# Mutating a minibinder against SsrA-binding protein

The target was the SsrA-binding protein from Candidatus Kerfeldbacteria.

Target sequence: MPTLAKNSYALHRYTIVETFEAGISLLGPEVKAAKLGQVQLKSSYVSFRDDEVWLINAHIGVYKPAGHKFASRYTPTRPRKLLLKTREMNHLRGRMTEGNLTIIPLKMYTKGAFVKLEIALARSKKQYDKREILKKRTMQREIQQALKNRIAGRP

Starting binder sequence: MDYERIRRYVQQVSFFVGAEPRTIRLFAKVLQAAYDLDDTDDLDPVVEAFRALADYDPDTFGDRYREFLELVDEVRAEQ

Predicted starting complex, target first:
């Protein structure tokens, strides 16, 4: 079965403008957990900044056969880098300047050797979603600071 | 050229990538280079990315890098 997870609730909150296929950088135990159905895309989103695209707040459960050492250090909602071709990245950069767009994950699936993620450029359907957009921006700043900590030792 | 053997091997290396952020970042570069292979038709970028990973943590990735080079040689010879 190629589909590992769907984000069906996103379609109730957003109008889909355009979709893309991306690769996703998963750890080996995460691939195993995802194939066992342990992926939750609800409330996840995609951060785009500085030509990096990250899946944020997606939950991939612990693959218990990976052992206690892996499990003790693993955060199920860790940020995961998405893999995009140069042309897709350039297109996304141009579209994001239009404002009022967000990037949401729709579906995770297997294709060839890699796990793939269908992502969408989308607009909020309702006025009250402005509060959620502001919460995501605050979360993005916090996450970008955490990512900076990962990269900070590099001039 | 059929780069699926390269991508399959690289994906399997993910089982040896721990939670250390530098290693994760270096491995993501290997994955990105492998992801791009059908467009670039050039194995050098993925070899260079893997070498950087292996140089950073030779105990974990040194043997795997040497094994990867053998695979690359096989794929190149099939042209």
């Amino acid at each position: 079965m190629p589909t590992l997870a769907k984000n069906s609730y996103a379609l109730h909150r957003y109008t889909i403008v355009e979709t893309f296929e991306a690769g996703i950088s998963l750890l080996g135990p995460e691939v195993k957990a995802a194939k066992l159905g342990q992926v939750q895309l609800k409330s996840s989103y995609v951060s785009f900044r500085d030509d990096e695209v990250w899946l944020i707040n997606a939950h991939i459960g612990v693959y218990k056969p990976a052992g206690h050492k892996f499990a003790s250090r693993y955060t199920p909602t860790r940020p995961r880098k998405l893999l995009l071709k140069t042309r897709e990245m350039n297109h996304l950069r141009g579209r994001m300047t239009e404002g009022n767009l967000t990037i949401i994950p729709l579906k995770m699936y297997t294709k060839g050797a890699f796990v793939k993620l269908e992502i969408a450029l989308a607009r909020s359907k309702k006025q009250y979603d402005k509060r959620e957009i502001l919460k995501k921006r605050t979360m993005q700043r916090e996450i970008q600071q955490a990512l900076k900590n990962r990269i900070a030792g590099r001039p | 050229m059929d780069y699926e053997r390269i991508r399959r091997y690289v994906q399997q290396v993910s089982f040896f990538v721990g939670a250390e952020p530098r290693t994760i970042r270096l491995f993501a570069k290997v994955l990105q280079a492998a992801y791009d292979l059908d467009d670039t038709d050039d194995l050098d970028p993925v070899v260079e990315a893997f070498r950087a990973l292996a140089d950073y943590d030779p105990d974990t990735f040194g043997d795997r890098y040497r094994e990867f080079l053998e695979l690359v040689d096989e794929v190149r010879a099939e042209q």

All structures and binding effects here were predicted rather than measured, so treat them as informed guesses.

## Design 1: R7G, G18E, Y35F

With R7G, G18E and Y35F, predicted binding was far looser than for the starting binder, which remained the reference. No reliable pose emerged, so only the old contacts offered clues. Y35, on helix 2, had rested against the target's G23, L83, L84, K85, F114 and K116. R7, on helix 1, had leaned on target F114, and loop residue G18 had grazed target L27. Losing the tyrosine hydroxyl may have mattered, but that change was not isolated.

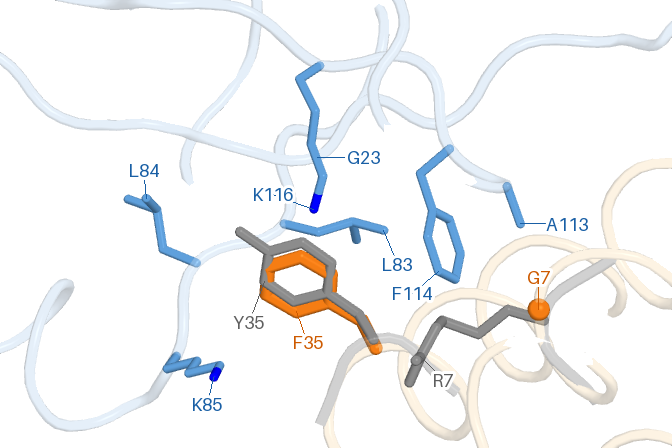
Y35F and R7G near target G23, L83, K85 and F114, with old side chains gray, new ones orange and target residues blue. Only one of the repeated predictions is pictured each time, with dashes for its possible hydrogen bonds; a bond that most other predictions lack is treated as absent in the text.

## Design 2: R8Q, F27K, D39Y

The mutations were R8Q, F27K and D39Y, and the predicted outcome was a steep decline, again without a trustworthy pose. D39, on helix 2, had formed a salt bridge with target K85, which tyrosine could not reproduce. R8 and F27 had only brushed the target's A113 and L26, respectively. If F27 helped hold the binder's helices together, a lysine there could also have disturbed the fold.

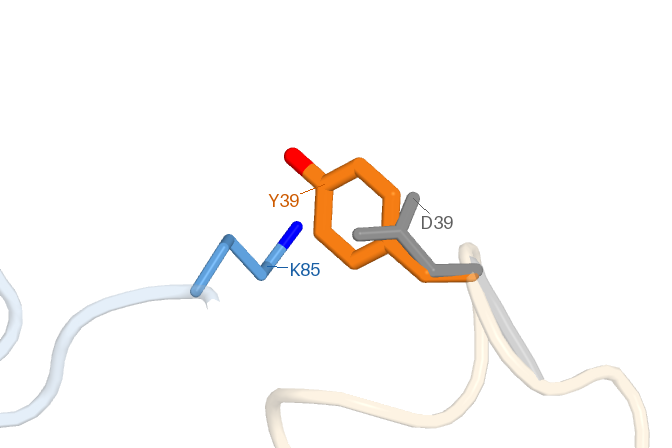
D39Y beside target K85, with the variant laid onto the earlier design's pose.

## Design 3: G18E, A19P

In the G18E, A19P variant, the modelled interaction was strengthened, and it became the reference. Both residues sat in the loop after helix 1. Glycine had offered almost no contact, whereas E18 lay against target R73 and formed a salt bridge with it. P19 kept alanine's contact with R73 and added target F70. Proline suits aromatic surfaces and stiffens loops, so either mutation could have helped.

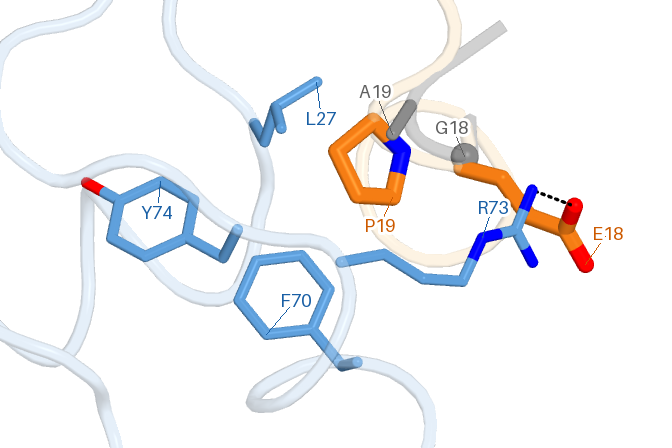
G18E and A19P among target L27, F70, R73 and Y74.

## Design 4: R8I, E20N, I24V

What R8I, E20N and I24V did, basically, was reduce predicted binding sharply. On helix 1, I8 only skimmed target A113, where R8 had been packing in the reference. In the loop, N20 lost glutamate's faint contact with target R73, while V24 on helix 2 stayed marginal to target L27 and R78. These small shifts did not explain so large a drop.

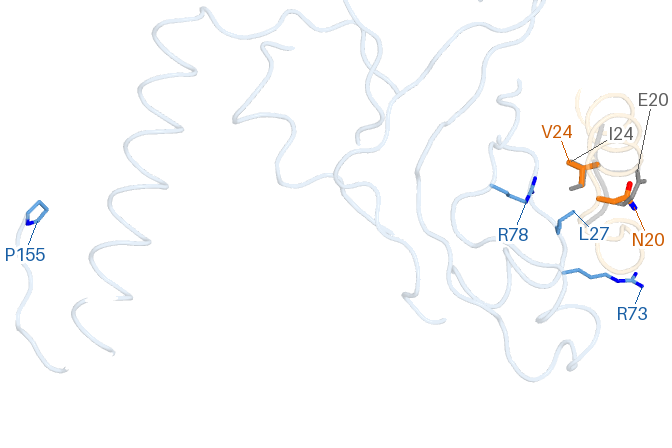
I24V and E20N with target L27, R73 and R78.

## Design 5: R7G, F15D

The binder was changed by R7G and F15D, and what followed was enhanced predicted binding. Both helix 1 mutations were carried forward. F15 had covered the target's G28, P29 and K32, and D15 traded that packing for a salt bridge with K32. G7 gave up most of arginine's contact with target F114, while binder D38 gained a salt bridge to target K85. Pairing an acid with K32 plausibly helped, though the two mutations were not separated.

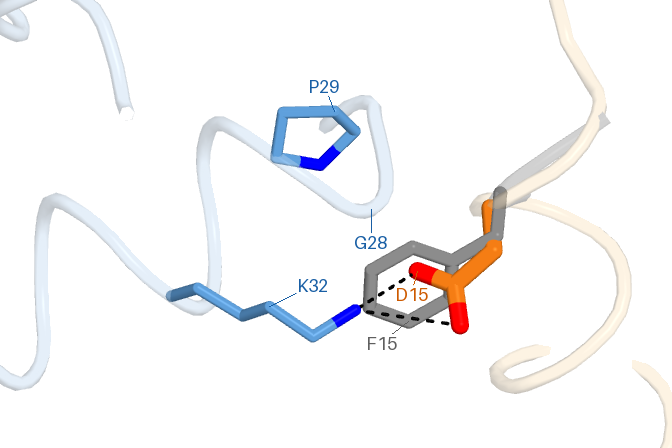
F15D next to target G28, P29 and K32.

## Design 6: Q12E, L31Q, D41G

Q12E, L31Q and D41G strengthened computed binding, giving a new reference. On helix 2, L31 had packed against the target's S25, L83 and F114. Q31 let go of F114, kept the others and added a hydrogen bond to S25, whose hydroxyl suits an amide partner. Elsewhere, binder P19 reached target Y74 and the D38 salt bridge disappeared. Positions 12 and 41 had no stable target contact before or after, making L31Q the likeliest contributor, although an unproven one.

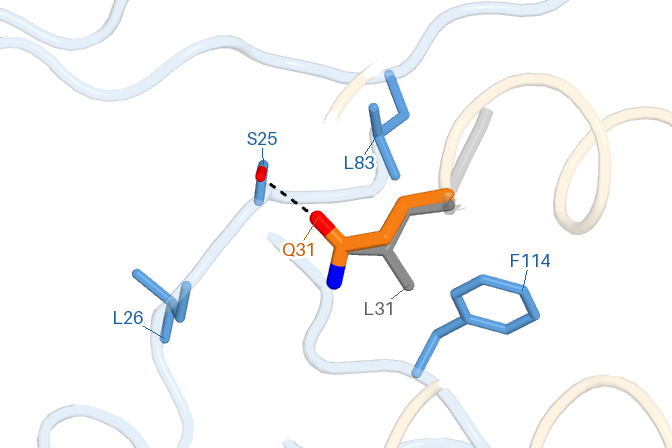
L31Q with target S25, L26, L83 and F114.

## Design 7: R25W, Q32F

With R25W and Q32F, both on helix 2, the binder was predicted to be far looser than the reference. R25 had formed a salt bridge with target E52, despite sitting near the target's positive K81. W25 lay against target R150 instead. F32 spread over the target's S25, K81, L82 and L83 but lost glutamine's hydrogen bond to the L84 backbone. The extra aromatic packing apparently did not repay the lost polar pairings.

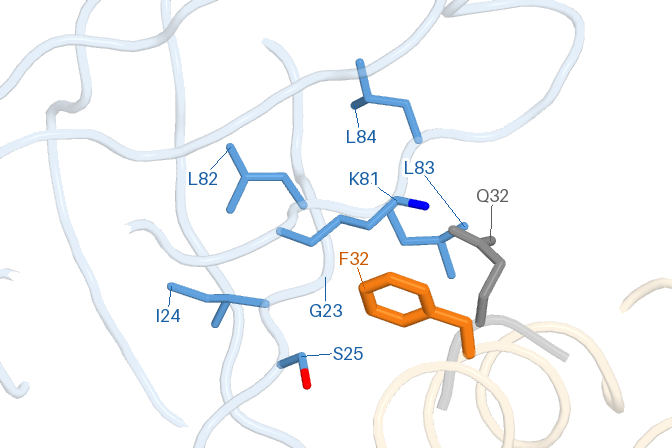
Q32F beside target S25 and K81 through L84.

## Design 8: P19T, A28Q

The changes were P19T and A28Q, and the computed result was a large decline. In the loop, T19 held target F70 and R73 but lost Y74. On helix 2, Q28 pressed against target K81, which alanine had hardly reached. Binder I24 gained packing with target L27, but E18 lost its hold on R73 and S14 lost a hydrogen bond to target G28. A floppier loop or added bulk at position 28 could have shifted the fit.

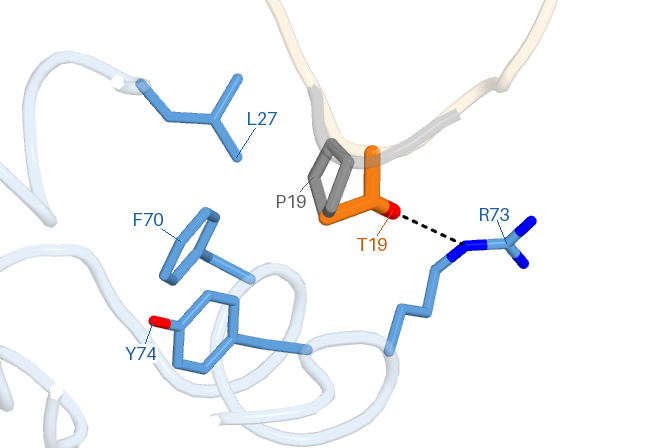
P19T with target L27, F70, R73 and Y74.

## Design 9: G7K, R8M

In the G7K, R8M variant, the predicted interaction was roughly preserved, and the reference was kept. Both helix 1 positions had been at the fringe of target A113. K7 now rested on target F114, while M8 and binder Q11 settled against A113. The added contact brought no clear gain, suggesting that this edge of the interface contributed little.

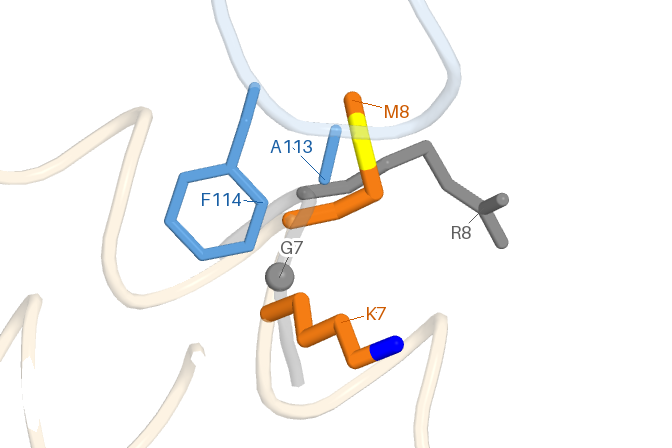
G7K and R8M near target A113 and F114.

## Design 10: A34Q, Y56F

Basically, A34Q and Y56F reduced expected binding. A34, on helix 2, had lightly touched target F114, and Q34 found no lasting partner. Position 56, on helix 3, had no steady target contact in either form. Binder I24 picked up target R78, but Y35 lost its packing with target F114 and K116. The larger residue at 34 may have unsettled its neighbor, although an indirect effect of Y56F remained possible.

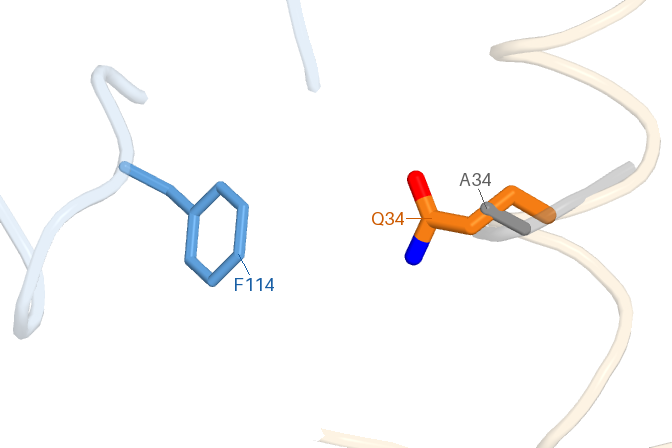
A34Q with target F114.

## Design 11: R8Q, D36E

The binder was changed by R8Q and D36E, with essentially no net effect on predicted binding, and neither was kept. Q8 grazed target A113 just as arginine had. On helix 2, D36 had scarcely reached target L84 and K85, whereas the longer E36 lay along K85 and hydrogen bonded to target T86. Binder E4 and I24 also gained packing with target G112 and L27, respectively. The new hydrogen bond may have merely replaced one to water.

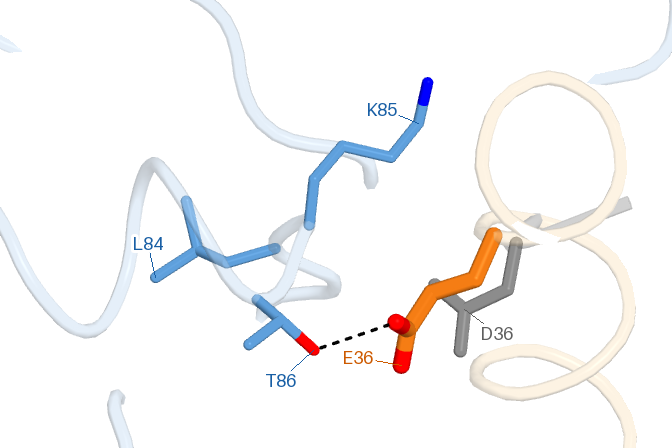
D36E beside target L84, K85 and T86.

## Design 12: A34G, Y35R

A34G and Y35R greatly weakened modelled binding. In the reference, Y35 combined broad packing with a hydrogen bond to the target's G23 backbone. R35 bonded to the target backbone at E21 and L83 and formed a salt bridge with E88, but packed only against L83 and K85 and brought positive charge near K116. G34 lost its slight contact with target F114, and binder E18 lost packing with R73. The new polar contacts seemed a poor substitute for the ring, and glycine may also have loosened helix 2.

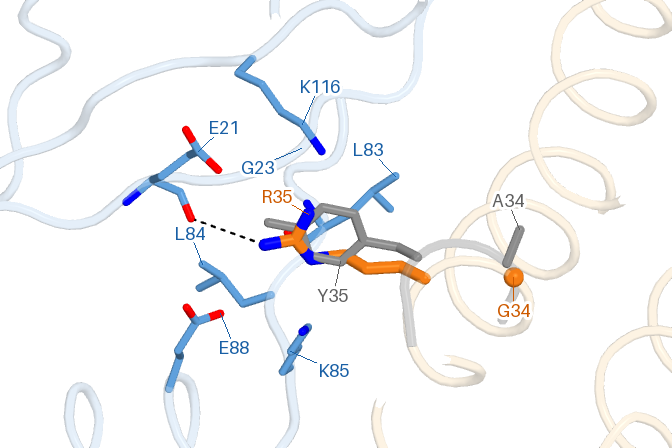
Y35R and A34G with target E21, G23, L83, K85, E88 and K116.

## Design 13: G7V, Y35V

With G7V and Y35V, expected binding was much looser than for the reference. V7 gained packing against target F114. The short V35 reached only target L83 and K85, giving up the G23 hydrogen bond and the rest of tyrosine's footprint. Binder S14 also lost a hydrogen bond to target G28, and R25 its salt bridge to target E52. An underfilled site at position 35 was the most plausible cause.

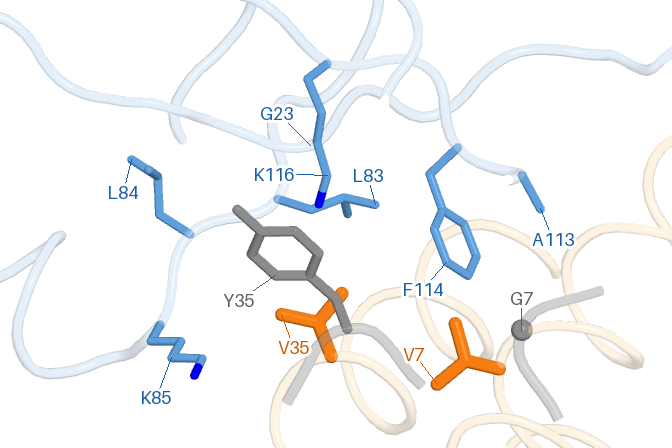
Y35V and G7V near target G23, L83, K85, F114 and K116.

## Design 14: D15Q, A28K

The mutations D15Q and A28K led to a severe predicted decline, with no dependable pose to inspect. Neutral glutamine could not have kept the salt bridge from D15 to target K32. A28 had sat just within reach of the target's S25, K81 and L83, so a lysine there might have added both crowding and repulsion from K81. Either could have undermined the complex.

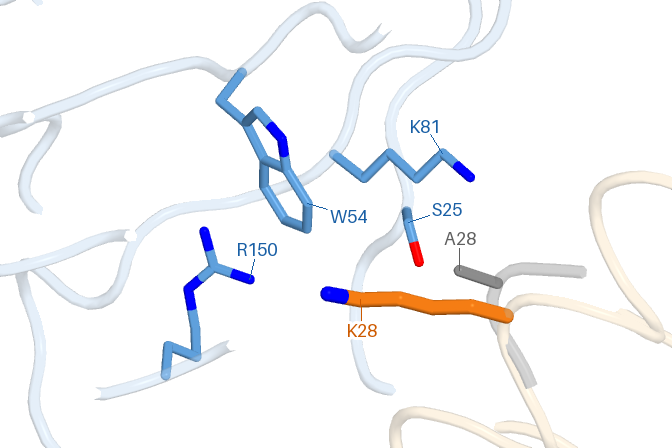
A28K with target S25, W54, K81 and R150.

## Design 15: E18M, F27D

In the E18M, F27D variant, the computed interaction was greatly weakened. M18 lay against target K69 and F70, abandoning the R73 salt bridge. D27, like phenylalanine, hardly met target L26, so any harm from it probably came through the binder's fold. Binder Q31 gained a hydrogen bond to the L26 backbone but left target L83, while S14 and Y35 lost hydrogen bonds to target G28 and G23, respectively.

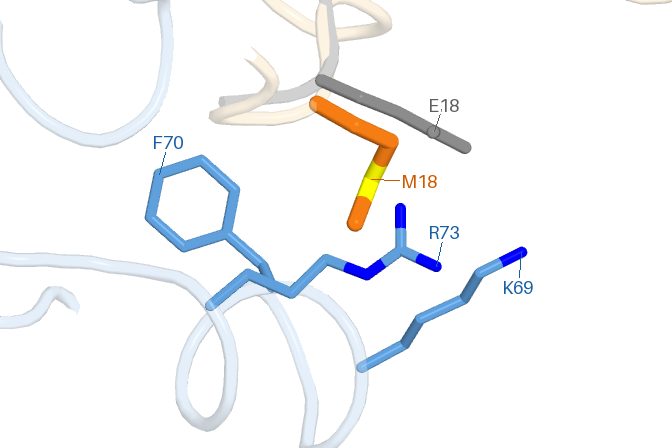
E18M beside target K69, F70 and R73.

## Design 16: V17A, F27E

What V17A and F27E did was cut predicted binding heavily. Loop residue V17 had packed against target L27, whereas A17 merely brushed target F70, and binder E27 made little contact. R8 gained packing, and Q11 and Q31 gained hydrogen bonds to the target backbone, but S14 lost its main-chain pairing with target G28 and Q31 left target L83. Lost hydrophobic contact at 17 and a charge at 27 were both plausible causes.

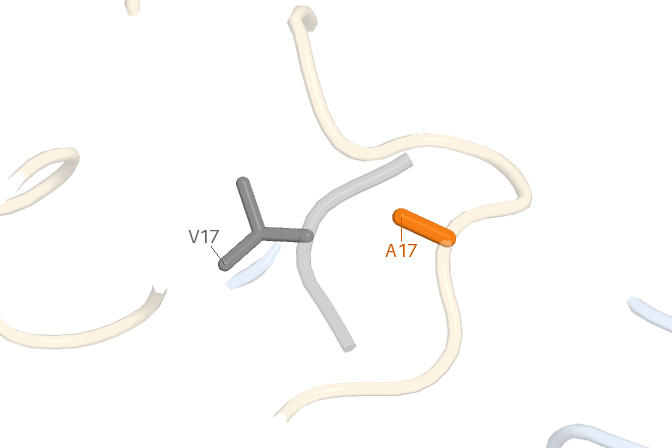
V17A, with the old binder laid onto the new pose and no target residue close enough to draw.

## The final design and what the target favors

Design 6 was the best overall, with far better predicted binding than the start. It carried R7G, Q12E, F15D, G18E, A19P, L31Q and D41G.

Final sequence: MDYERIGRYVQEVSDFVEPEPRTIRLFAKVQQAAYDLDDTGDLDPVVEAFRALADYDPDTFGDRYREFLELVDEVRAEQ

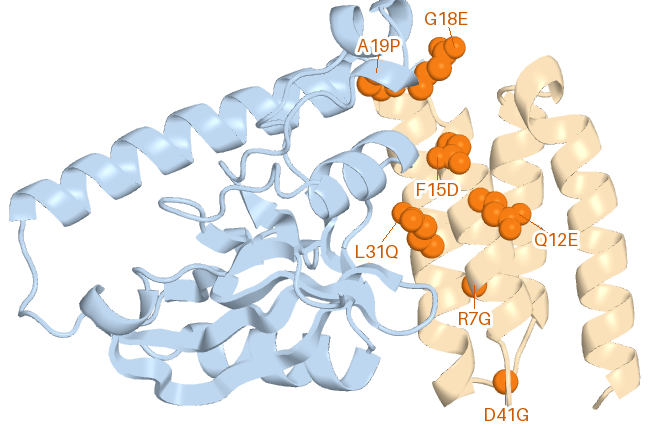
The final complex, with the target pale blue, the binder pale orange and side chains that differ from the start as orange spheres.

Mutations always came in groups, so preferences at single positions are inferences. The predictions favored acids facing the target's basic residues: D15 with K32, E18 with R73, and D39 with K85. Binder R25 supplied the reverse pairing with target E52. Around the first loop, they favored S14 hydrogen bonding to target G28, hydrophobic V17 on target L27, and P19 against target F70 and Y74.

On helix 2, they favored glutamines at 31 and 32, which packed against target L83 while hydrogen bonding to S25 and the L84 backbone. Position 35 did best as tyrosine, covering the target surface around L83 and F114 and bonding to G23. Every design that replaced it fared far worse.

The predictions argued against a charge at binder position 27, larger residues at 28, replacing A34, and trading the established salt bridges for nonpolar bulk. Extra contacts from positions 7, 8 and 36 brought no clear predicted benefit.